# Minibinder design review: SecB from Thermoanaerobacteraceae

The starting design was a helical minibinder of 81 residues that rested its first and third helices on the target, the preprotein translocase subunit SecB from Thermoanaerobacteraceae. All structures and binding outcomes here came from computational prediction, and none was measured experimentally.

Target sequence: MSKKKKESIIEKIENNEIILNKVAGEIVSNTILENDDDIKPVEEFEYEILHVDDNYAEIKLISQIGFEPKTIFNIEIELIGKFNFKQTITIKKIEENIIDILNFMADKMSFIVSFITNEMLKQPYVLPPIVKLKNNKN

Starting design: DEDEDETEEQRRRRRRWERQHMKNVRRTVFDFILENVNLSESDVAEFRAEYEEVEAEAEAGNEEVNKDFFRIIARMYRRAQ

The predicted pose of the binder on its target:
């Protein structure tokens, strides 16, 4: 019998609750070109590990979606994921697998952003899965 | 040390997905601007044709299309003033 595949951290989640901690959105209605030219979309994601104890963890996903320079719209969202794992979990294990955990939360993030933009802009803005963190910190 | 988990196939799928995402972003912005600025029917037709050219260039592999796109958006705002 071949070796079984290593179980991903997502498969080790026994249950979870993902809470909307903050939502803020605005339409930026001024002229977008008083100074400029190199407008680009911004989809920045950060996380914080809030608490880890035994088999339980709380992880915050912080998102900013909009444009640089600030124009058209700006959306800020914070989610808190509360996870019970099937086994003991450590901060190190979470950090080693953080992208998978954040991508697990990303479906709810994408839904919330799509809903808000459909209301604000009459067009849903659909976020991709979280692939990379922009990380200049430790 | 590179992430050994990402193969060339996975990298190609990620890039295709990113291109689709930017296409969706451009569509969302363009449609939003059309609903929020006051343009004549002929102006709308003009900007829509330019937008369609941007999307054709993107499909052809031009990765610099976003600058051209946002210049269209800027002109739409200015035309409406």
């Amino acid at each position: 019998m071949s070796k079984k595949k290593k179980e991903s951290i997502i498969e080790k989640i026994e249950n979870n609750e993902i809470i909307l901690n903050k939502v803020a959105g605005e339409i930026v209605s001024n002229t977008i070109l008083e100074n400029d030219d190199d407008i680009k979309p911004v989809e920045e994601f950060e996380y914080e590990i809030l608490h880890v104890d035994d088999n339980y963890a709380e992880i915050k996903l912080i998102s900013q979606i909009g444009f640089e320079p600030k124009t058209i719209f700006n959306i800020e969202i914070e989610l808190i994921g509360k996870f019970n794992f099937k086994q003991t979990i450590t901060i190190k294990k979470i950090e080693e697998n953080i992208i998978d955990i954040l991508n697990f939360m990303a479906d709810k993030m994408s839904f919330i952003v799509s809903f808000i933009t459909n209301e604000m802009l009459k067009q849903p803005y659909v976020l991709p899965p979280i692939v990379k963190l922009k990380n200049n910190k430790n | 040390d590179e992430d050994e988990d990402e193969t060339e196939e996975q990298r190609r799928r990620r890039r295709r997905w990113e291109r689709q995402h930017m296409k969706n972003v451009r569509r969302t912005v363009f449609d939003f601007i059309l609903e929020n600025v006051n343009l004549s029917e002929s102006d709308v037709a003009e900007f829509r044709a330019e937008y369609e050219e941007v999307e054709a260039e993107a499909e052809a592999g031009n990765e610099e299309v976003n600058k051209d796109f946002f210049r269209i958006i800027a002109r739409m705002y200015r035309r409406a003033q």

Helix 1 ran along the target loop from L121 to P129, with the binder's W17 at one end and F32 at the other. Between them, the binder's H21, V25 and T28 gathered around target Y125. Helix 3 placed F70 against target I39, P41 and F67, and set I73 and Y77 against target I32. Each mutant was built on, and compared with, the best design so far, called the working design. Edits always refer to binder residues.

## Helix 1 and the loop around target Y125

The first mutant combined H21N and E35D. H21 had hydrogen-bonded to target E43 and the V126 backbone while lying against Y125, L127 and P128, and E35 had only grazed target K122 and Q123. The pair was predicted to be severely damaging, and the starting design was kept. No reliable complex emerged. Asparagine probably could not match the reach and flat surface of histidine, though E35D may have contributed.

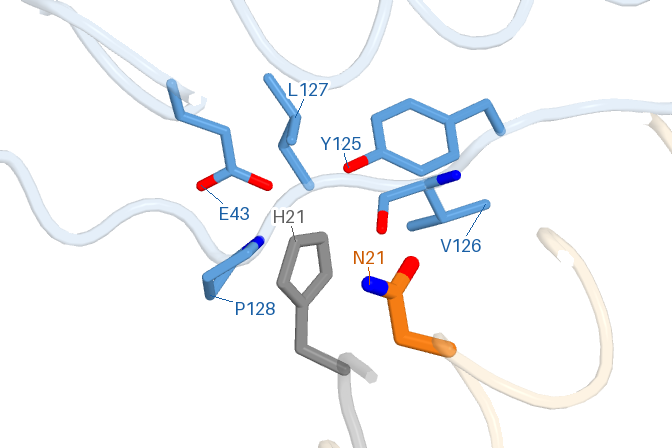
H21N is shown near target E43, Y125 and V126, with the old side chain in gray, the new one in orange and target residues in blue. These views use one predicted model apiece and draw its polar contacts as dashes; the discussion ignores those that don't recur across predictions.

Next came W17I and T28V. W17 had rested on target P128 and P129, while T28 had touched target Q123 and Y125 and hydrogen-bonded to the P124 backbone. This mutant was expected to be a stronger binder and became the working design. I17 met target P128 and I130, and V28 kept the packing without the hydrogen bond. The binder's N24 now bonded to the target backbone at P124 and V126, although Y77 left target I32. Valine may have suited the tyrosine ring while N24 took over the polar role, but the effect of W17I could not be separated out.

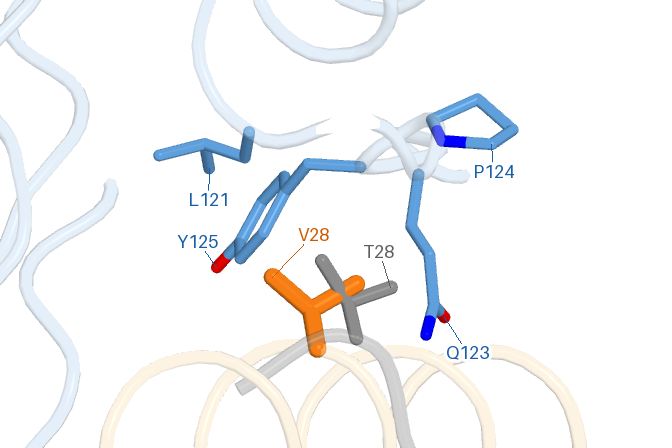
T28V appears with target L121, Q123, P124 and Y125.

V28A, F70L and R78K followed. V28 had lain against target Q123 and Y125, F70 against target I39, P41 and F67, and R78 against target N35, whose backbone it also bonded. The calculation strongly disfavored the mutant, which was dropped. Its placement on the target was uncertain. Shrinking two hydrophobic side chains plausibly left gaps under both helices, and lysine offers fewer hydrogen-bond donors than arginine.

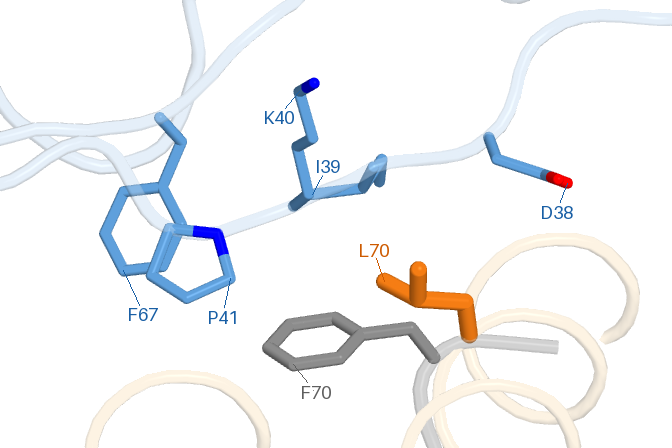
F70L is overlaid on the earlier design's pose beside target I39, P41 and F67.

## Helix 3 and the patch around target L121

Another mutant carried E4P, R27S and Y77F. E4 had no lasting target contact, R27 had brushed target Q123, and Y77 had sat against target T31, L33 and I39 with a hydrogen bond to T71. These edits were predicted to be helpful, and all three were carried forward. S27 hydrogen-bonded to target Q123, F77 retained the ring's packing, and P4 stayed clear, while N24 lost some packing against target V126. The tyrosine hydroxyl appeared dispensable in these largely greasy surroundings, and the short serine may have met Q123 more readily than a flexible arginine.

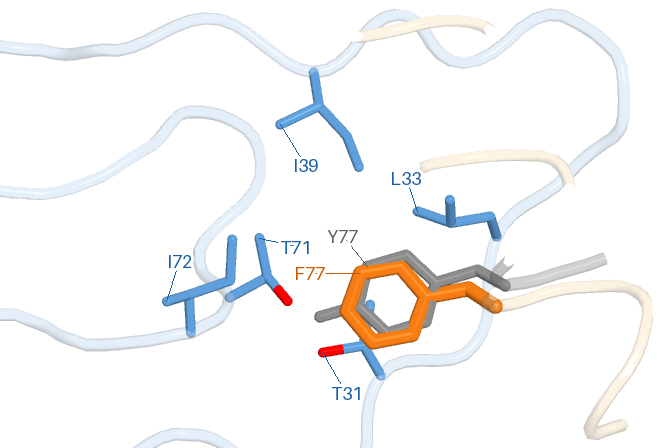
Y77F is drawn among target T31, L33, I39, T71 and I72.

N24L was then paired with F32L. N24 had held the target backbone at P124 and V126, and F32 had nestled among target I27, S29, I72 and L121. A much weaker binder was expected, so neither edit was kept. The model could not settle on a bound arrangement. A leucine side chain cannot hydrogen-bond to backbone, and it covers less surface than phenylalanine, so either edit could have been responsible.

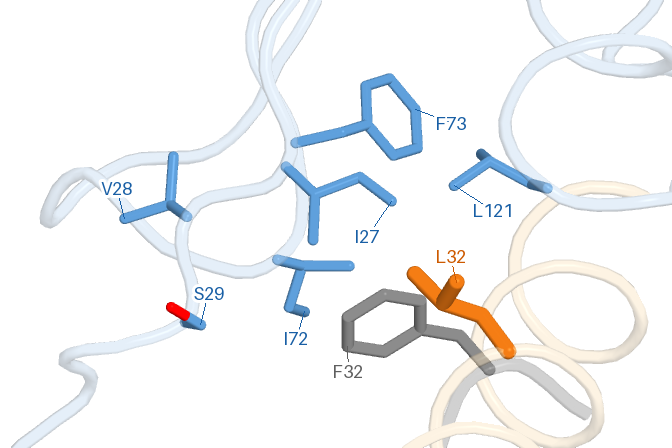
F32L is shown with target I27, S29, I72 and L121.

N24L was also tried with F70L, replacing the same backbone-bonding asparagine and the ring that lay on target I39, P41 and F67. This combination was predicted to be very harmful and was discarded. It too lacked a dependable pose. Both edits had now appeared in two heavily disfavored mutants, which cast suspicion on each without isolating either.

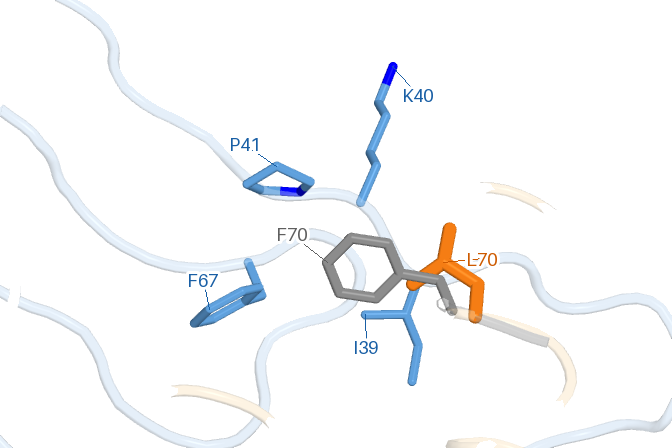
F70L, laid onto the earlier design's pose, faces target I39, K40, P41 and F67.

F32V, A74L and Q81H came together. F32 had occupied the patch beside target L121, A74 had barely reached target L33 and I39, and Q81 had leaned on target I32. The prediction was that they would be highly damaging, and the working design stood. V32 kept target I72 and L121 but lost I27 and S29, and H81 made no lasting contact. L74 did pack against target L33 and I39, while F77 shifted from target T31 and I39 toward S29 and I72. Valine probably underfilled its site, and the added bulk at 74 may have displaced F77.

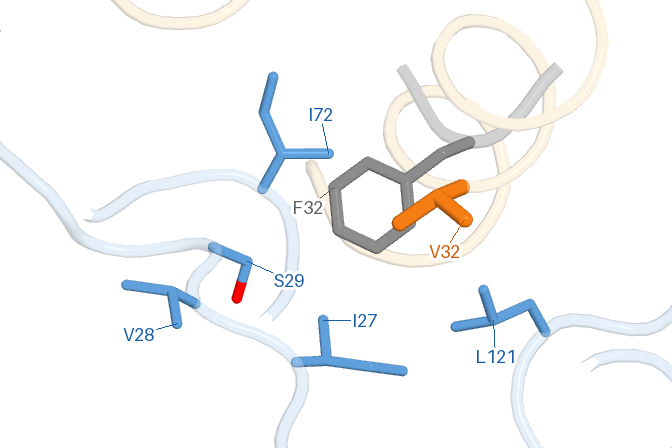
F32V is seen against target I27, S29, I72 and L121.

F32L returned with R78N and Q81M. Besides the ring beside target L121, this changed an arginine that had skimmed target L33, E34 and N35 and the glutamine on target I32. The mutant was heavily disfavored by the calculation and set aside. No trustworthy complex was found. The result again fitted a need for a large ring at 32, although the helix 3 edits could also have mattered.

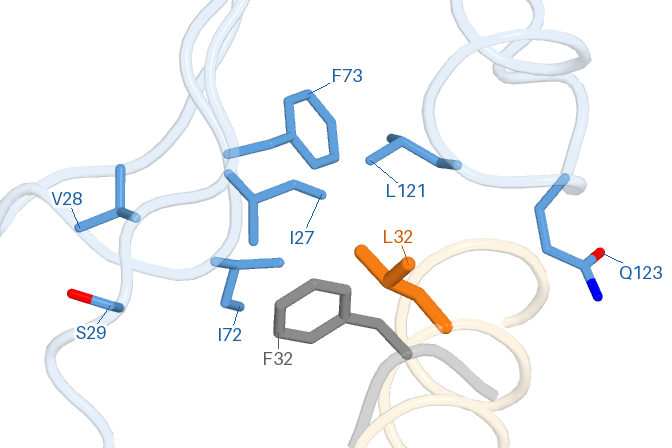
F32L is drawn near target I27, I72, F73 and L121.

S27T and Q81F altered the serine bonded to target Q123 and the terminal glutamine on target I32. This mutant was expected to be a weaker binder and was not kept. T27 only grazed target Q123, and F81 found no steady partner. Threonine's extra methyl may have turned its hydroxyl away, and a ring at the chain's end evidently gained no packing in return.

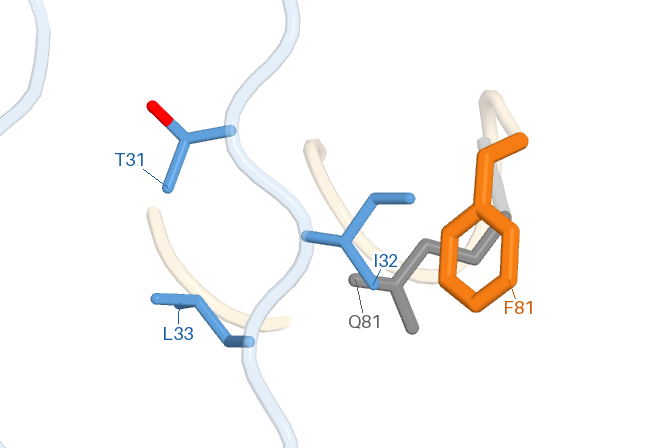
Q81F appears beside target T31, I32 and L33.

## The helix 1 face and the outer surface

V29A was combined with F47G. V29 had pressed against target F67 and I72, whereas F47, in helix 2, had no steady contact with the target. The pair was predicted to be advantageous and entered the working design. A29 made only glancing contact and G47 none, but helix 3 gained packing: A74 on target I39, F77 on target I72 and R78 on target N35. A smaller residue at 29 may have let helix 3 settle closer, though F47G could equally have acted through the binder's fold.

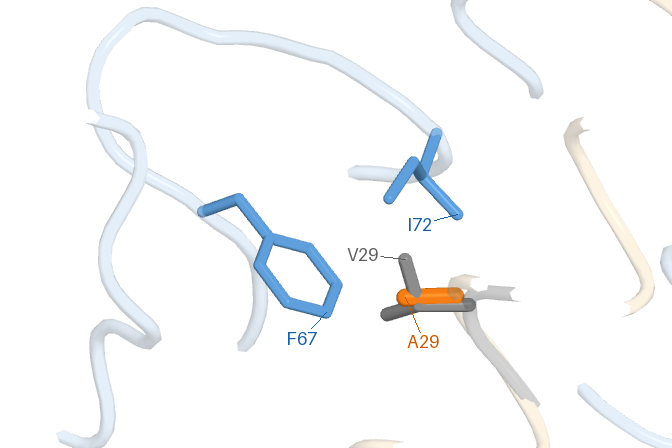
V29A is shown with target F67 and I72.

E41A and R71K changed residues in helices 2 and 3 that had made no lasting target contact. They were predicted to be harmless but brought no clear gain, and were left out. K71 brushed target D38, and the backbone of the binder's V28 gained a hydrogen bond to target Q123. Both positions were probably too peripheral to matter much.

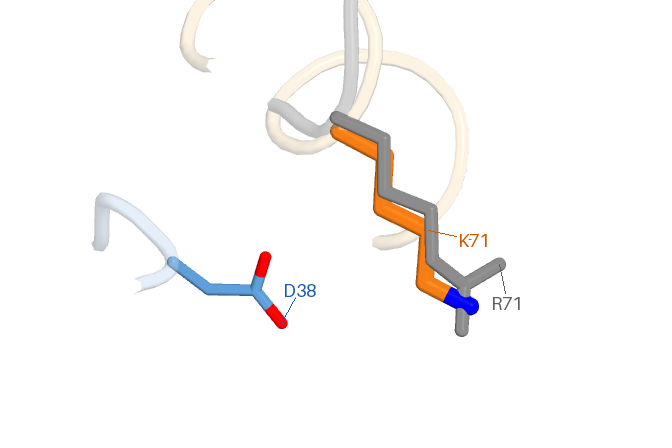
R71K is drawn near target D38.

V28P and F32H replaced the valine on target Q123 and Y125 and the ring among target I27, S29, I72 and L121. The calculation disfavored them by a wide margin, and they were dropped. The binder could not be placed with confidence. Proline likely distorted helix 1, while histidine brought a smaller, polar ring to a mostly hydrophobic patch.

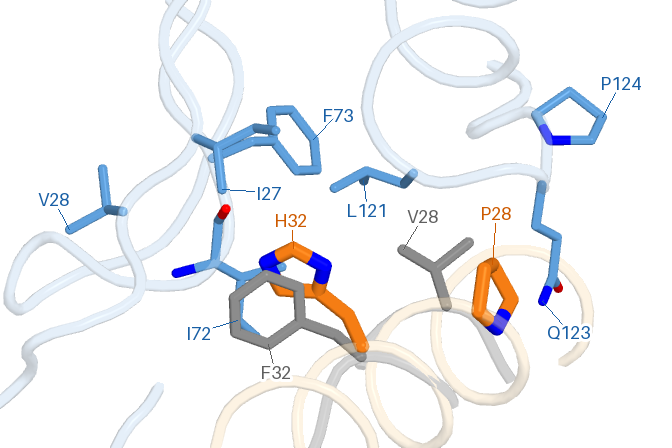
F32H and V28P are overlaid on the earlier design's pose near target I27, I72, L121 and Q123.

E8D, Q20E and E52A involved positions without steady target contacts. They were predicted to be tolerated, with essentially no change, and the working design was retained. The new side chains also stayed off the target, which probably explained the flat result. Elsewhere, the binder's V28 backbone bonded to target Q123 and F77 lost target L33.

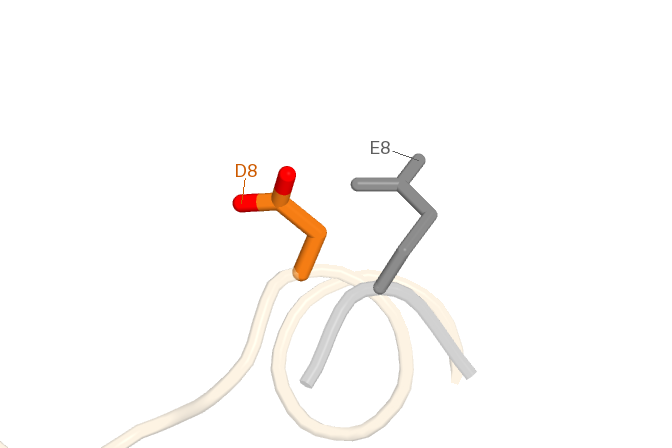
E8D is shown with no target residue close enough to draw.

E18H and R79A changed a glutamate that had just reached target K132 and an arginine with no regular partner. The mutant was expected to bind about as well as before and was not adopted. Neither new residue engaged the target, suggesting that the possible charge pairing with K132 had contributed little.

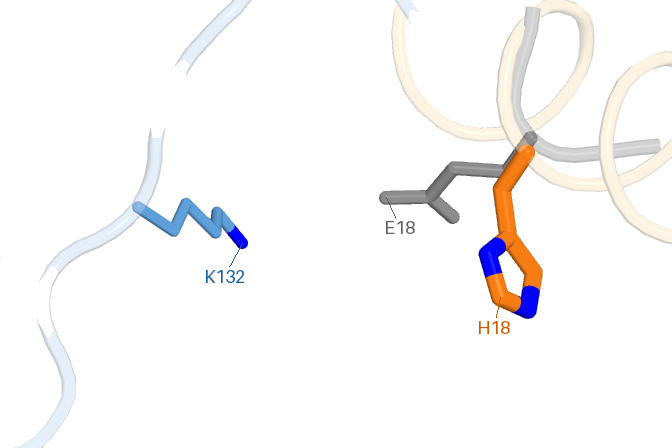
E18H appears near target K132.

## Around target Q123 and the L33 loop

V28N and E35G replaced the valine against target Q123 and Y125 and a glutamate at the fringe of target L121 and K122. The expectation was a far weaker binder, and the edits were discarded. No convincing pose was obtained. Asparagine probably suited the tyrosine face poorly, and glycine may have loosened the end of helix 1.

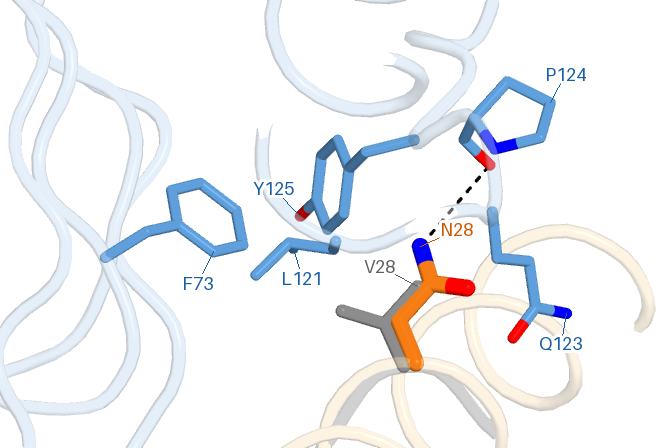
V28N is drawn with target L121, Q123, P124 and Y125.

N24Q was joined by Q81V. N24 had bonded to the target backbone at P124 and V126, and Q81 had touched target I32 and bonded to the L33 backbone. The pair was predicted to be harmful and was not carried forward. Q24 packed on target Y125 and V126 and kept the V126 bond but lost the one to P124, while V81 disengaged. The binder's S27 also lost its bond to target Q123, and A74 left target I39. Glutamine was perhaps too long to bridge the loop as asparagine had.

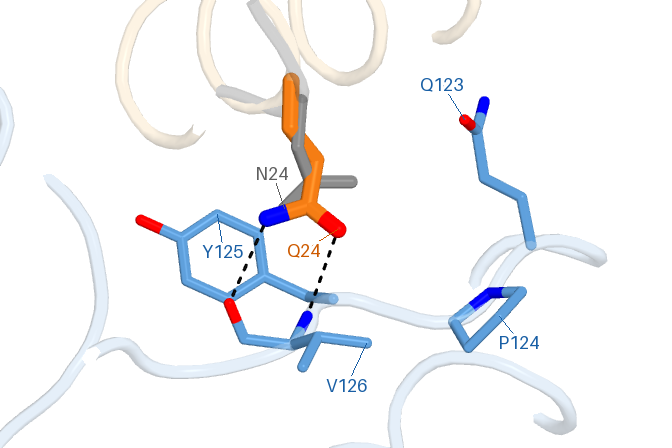
N24Q is shown along target Q123, P124, Y125 and V126.

V28T restored the original threonine, alongside R78M. V28 had packed against target Q123 and Y125, and R78 had lain on target L33 and N35 while bonding to the backbone of E34, N35 and D37. This mutant was strongly disfavored by the calculation and was dropped. T28 stayed on target Y125 and bonded to Q123, but the binder's D31 lost its own bond to Q123. M78 kept the packing without the hydrogen bonds. M22 gained target P41, while A74 and F77 lost target I39 and I72, respectively. Releasing the loop may have loosened helix 3, with the polar threonine possibly adding to the cost.

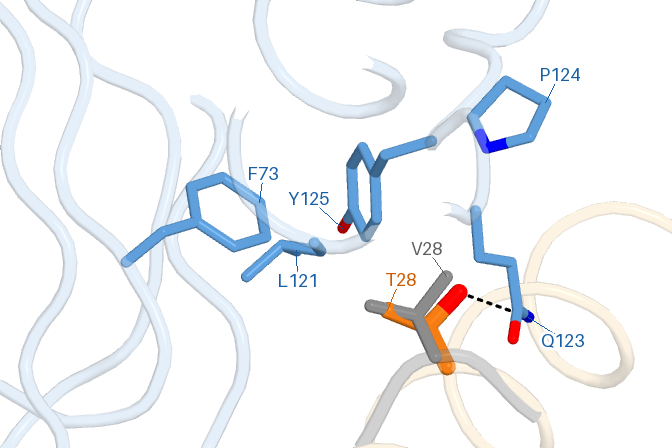
V28T appears among target L121, Q123, P124 and Y125.

R13E, N38P and E52A changed residues that had stayed clear of the target. They were predicted to be neutral overall and were not taken up. The replacements made no steady contacts either, and firmer packing of A29 on target F67 brought no evident benefit.

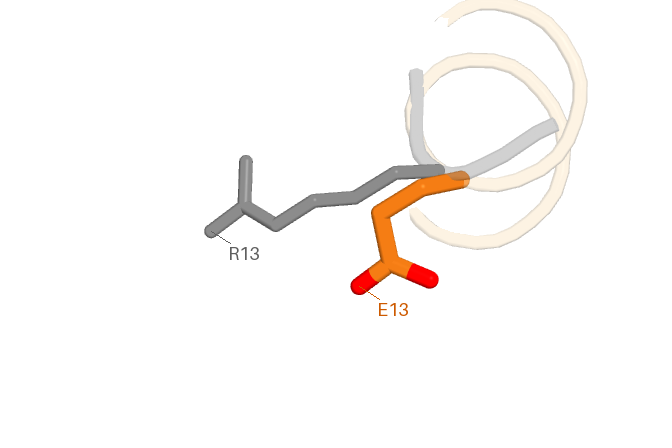
R13E is shown with no target residue near enough to be drawn.

## What the target wants

The best design carried E4P, W17I, R27S, T28V, V29A, F47G and Y77F. It was expected to be a much stronger binder than the start, and its interface was modelled with confidence.

Final design: DEDPDETEEQRRRRRRIERQHMKNVRSVAFDFILENVNLSESDVAEGRAEYEEVEAEAEAGNEEVNKDFFRIIARMFRRAQ

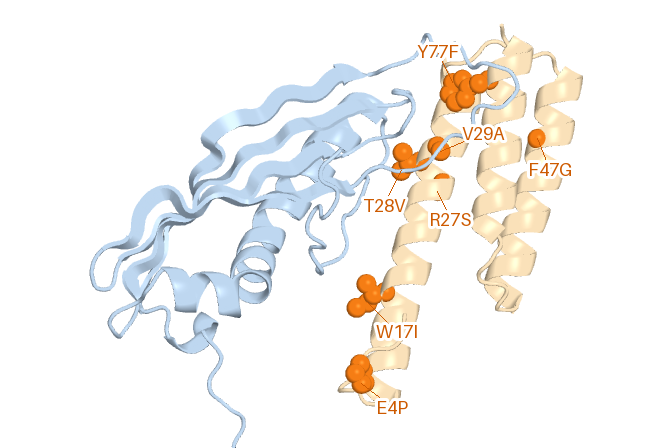
The whole final complex has the target in pale blue, the binder in pale orange and the side chains that differ from the start as orange spheres.

Because edits always came in groups, each positional preference remained an inference. On helix 1, the predictions favored polar groups of the right length along the target loop: H21 to target E43 and the V126 backbone, N24 to the P124 and V126 backbone, and S27 and D31 to Q123. Beside them, they favored valines at 25 and 28 against target Y125, phenylalanine at 32 among target I27, I72 and L121, and a small residue at 29.

On helix 3, they favored phenylalanine at 70 against target I39, P41 and F67, and at 77 against target L33, I39 and I72, with a small alanine at 74. R78 and Q81 supplied hydrogen bonds to the target backbone between L33 and D37.

The changes to avoid, judging by the predictions, were shrinking the rings at 32 and 70, putting alanine, proline or a polar residue at 28, and replacing the backbone-bonding side chains at 21, 24, 78 and 81. Mutants confined to peripheral positions such as 8, 13, 18, 41, 52 and 79 left predicted binding essentially unchanged.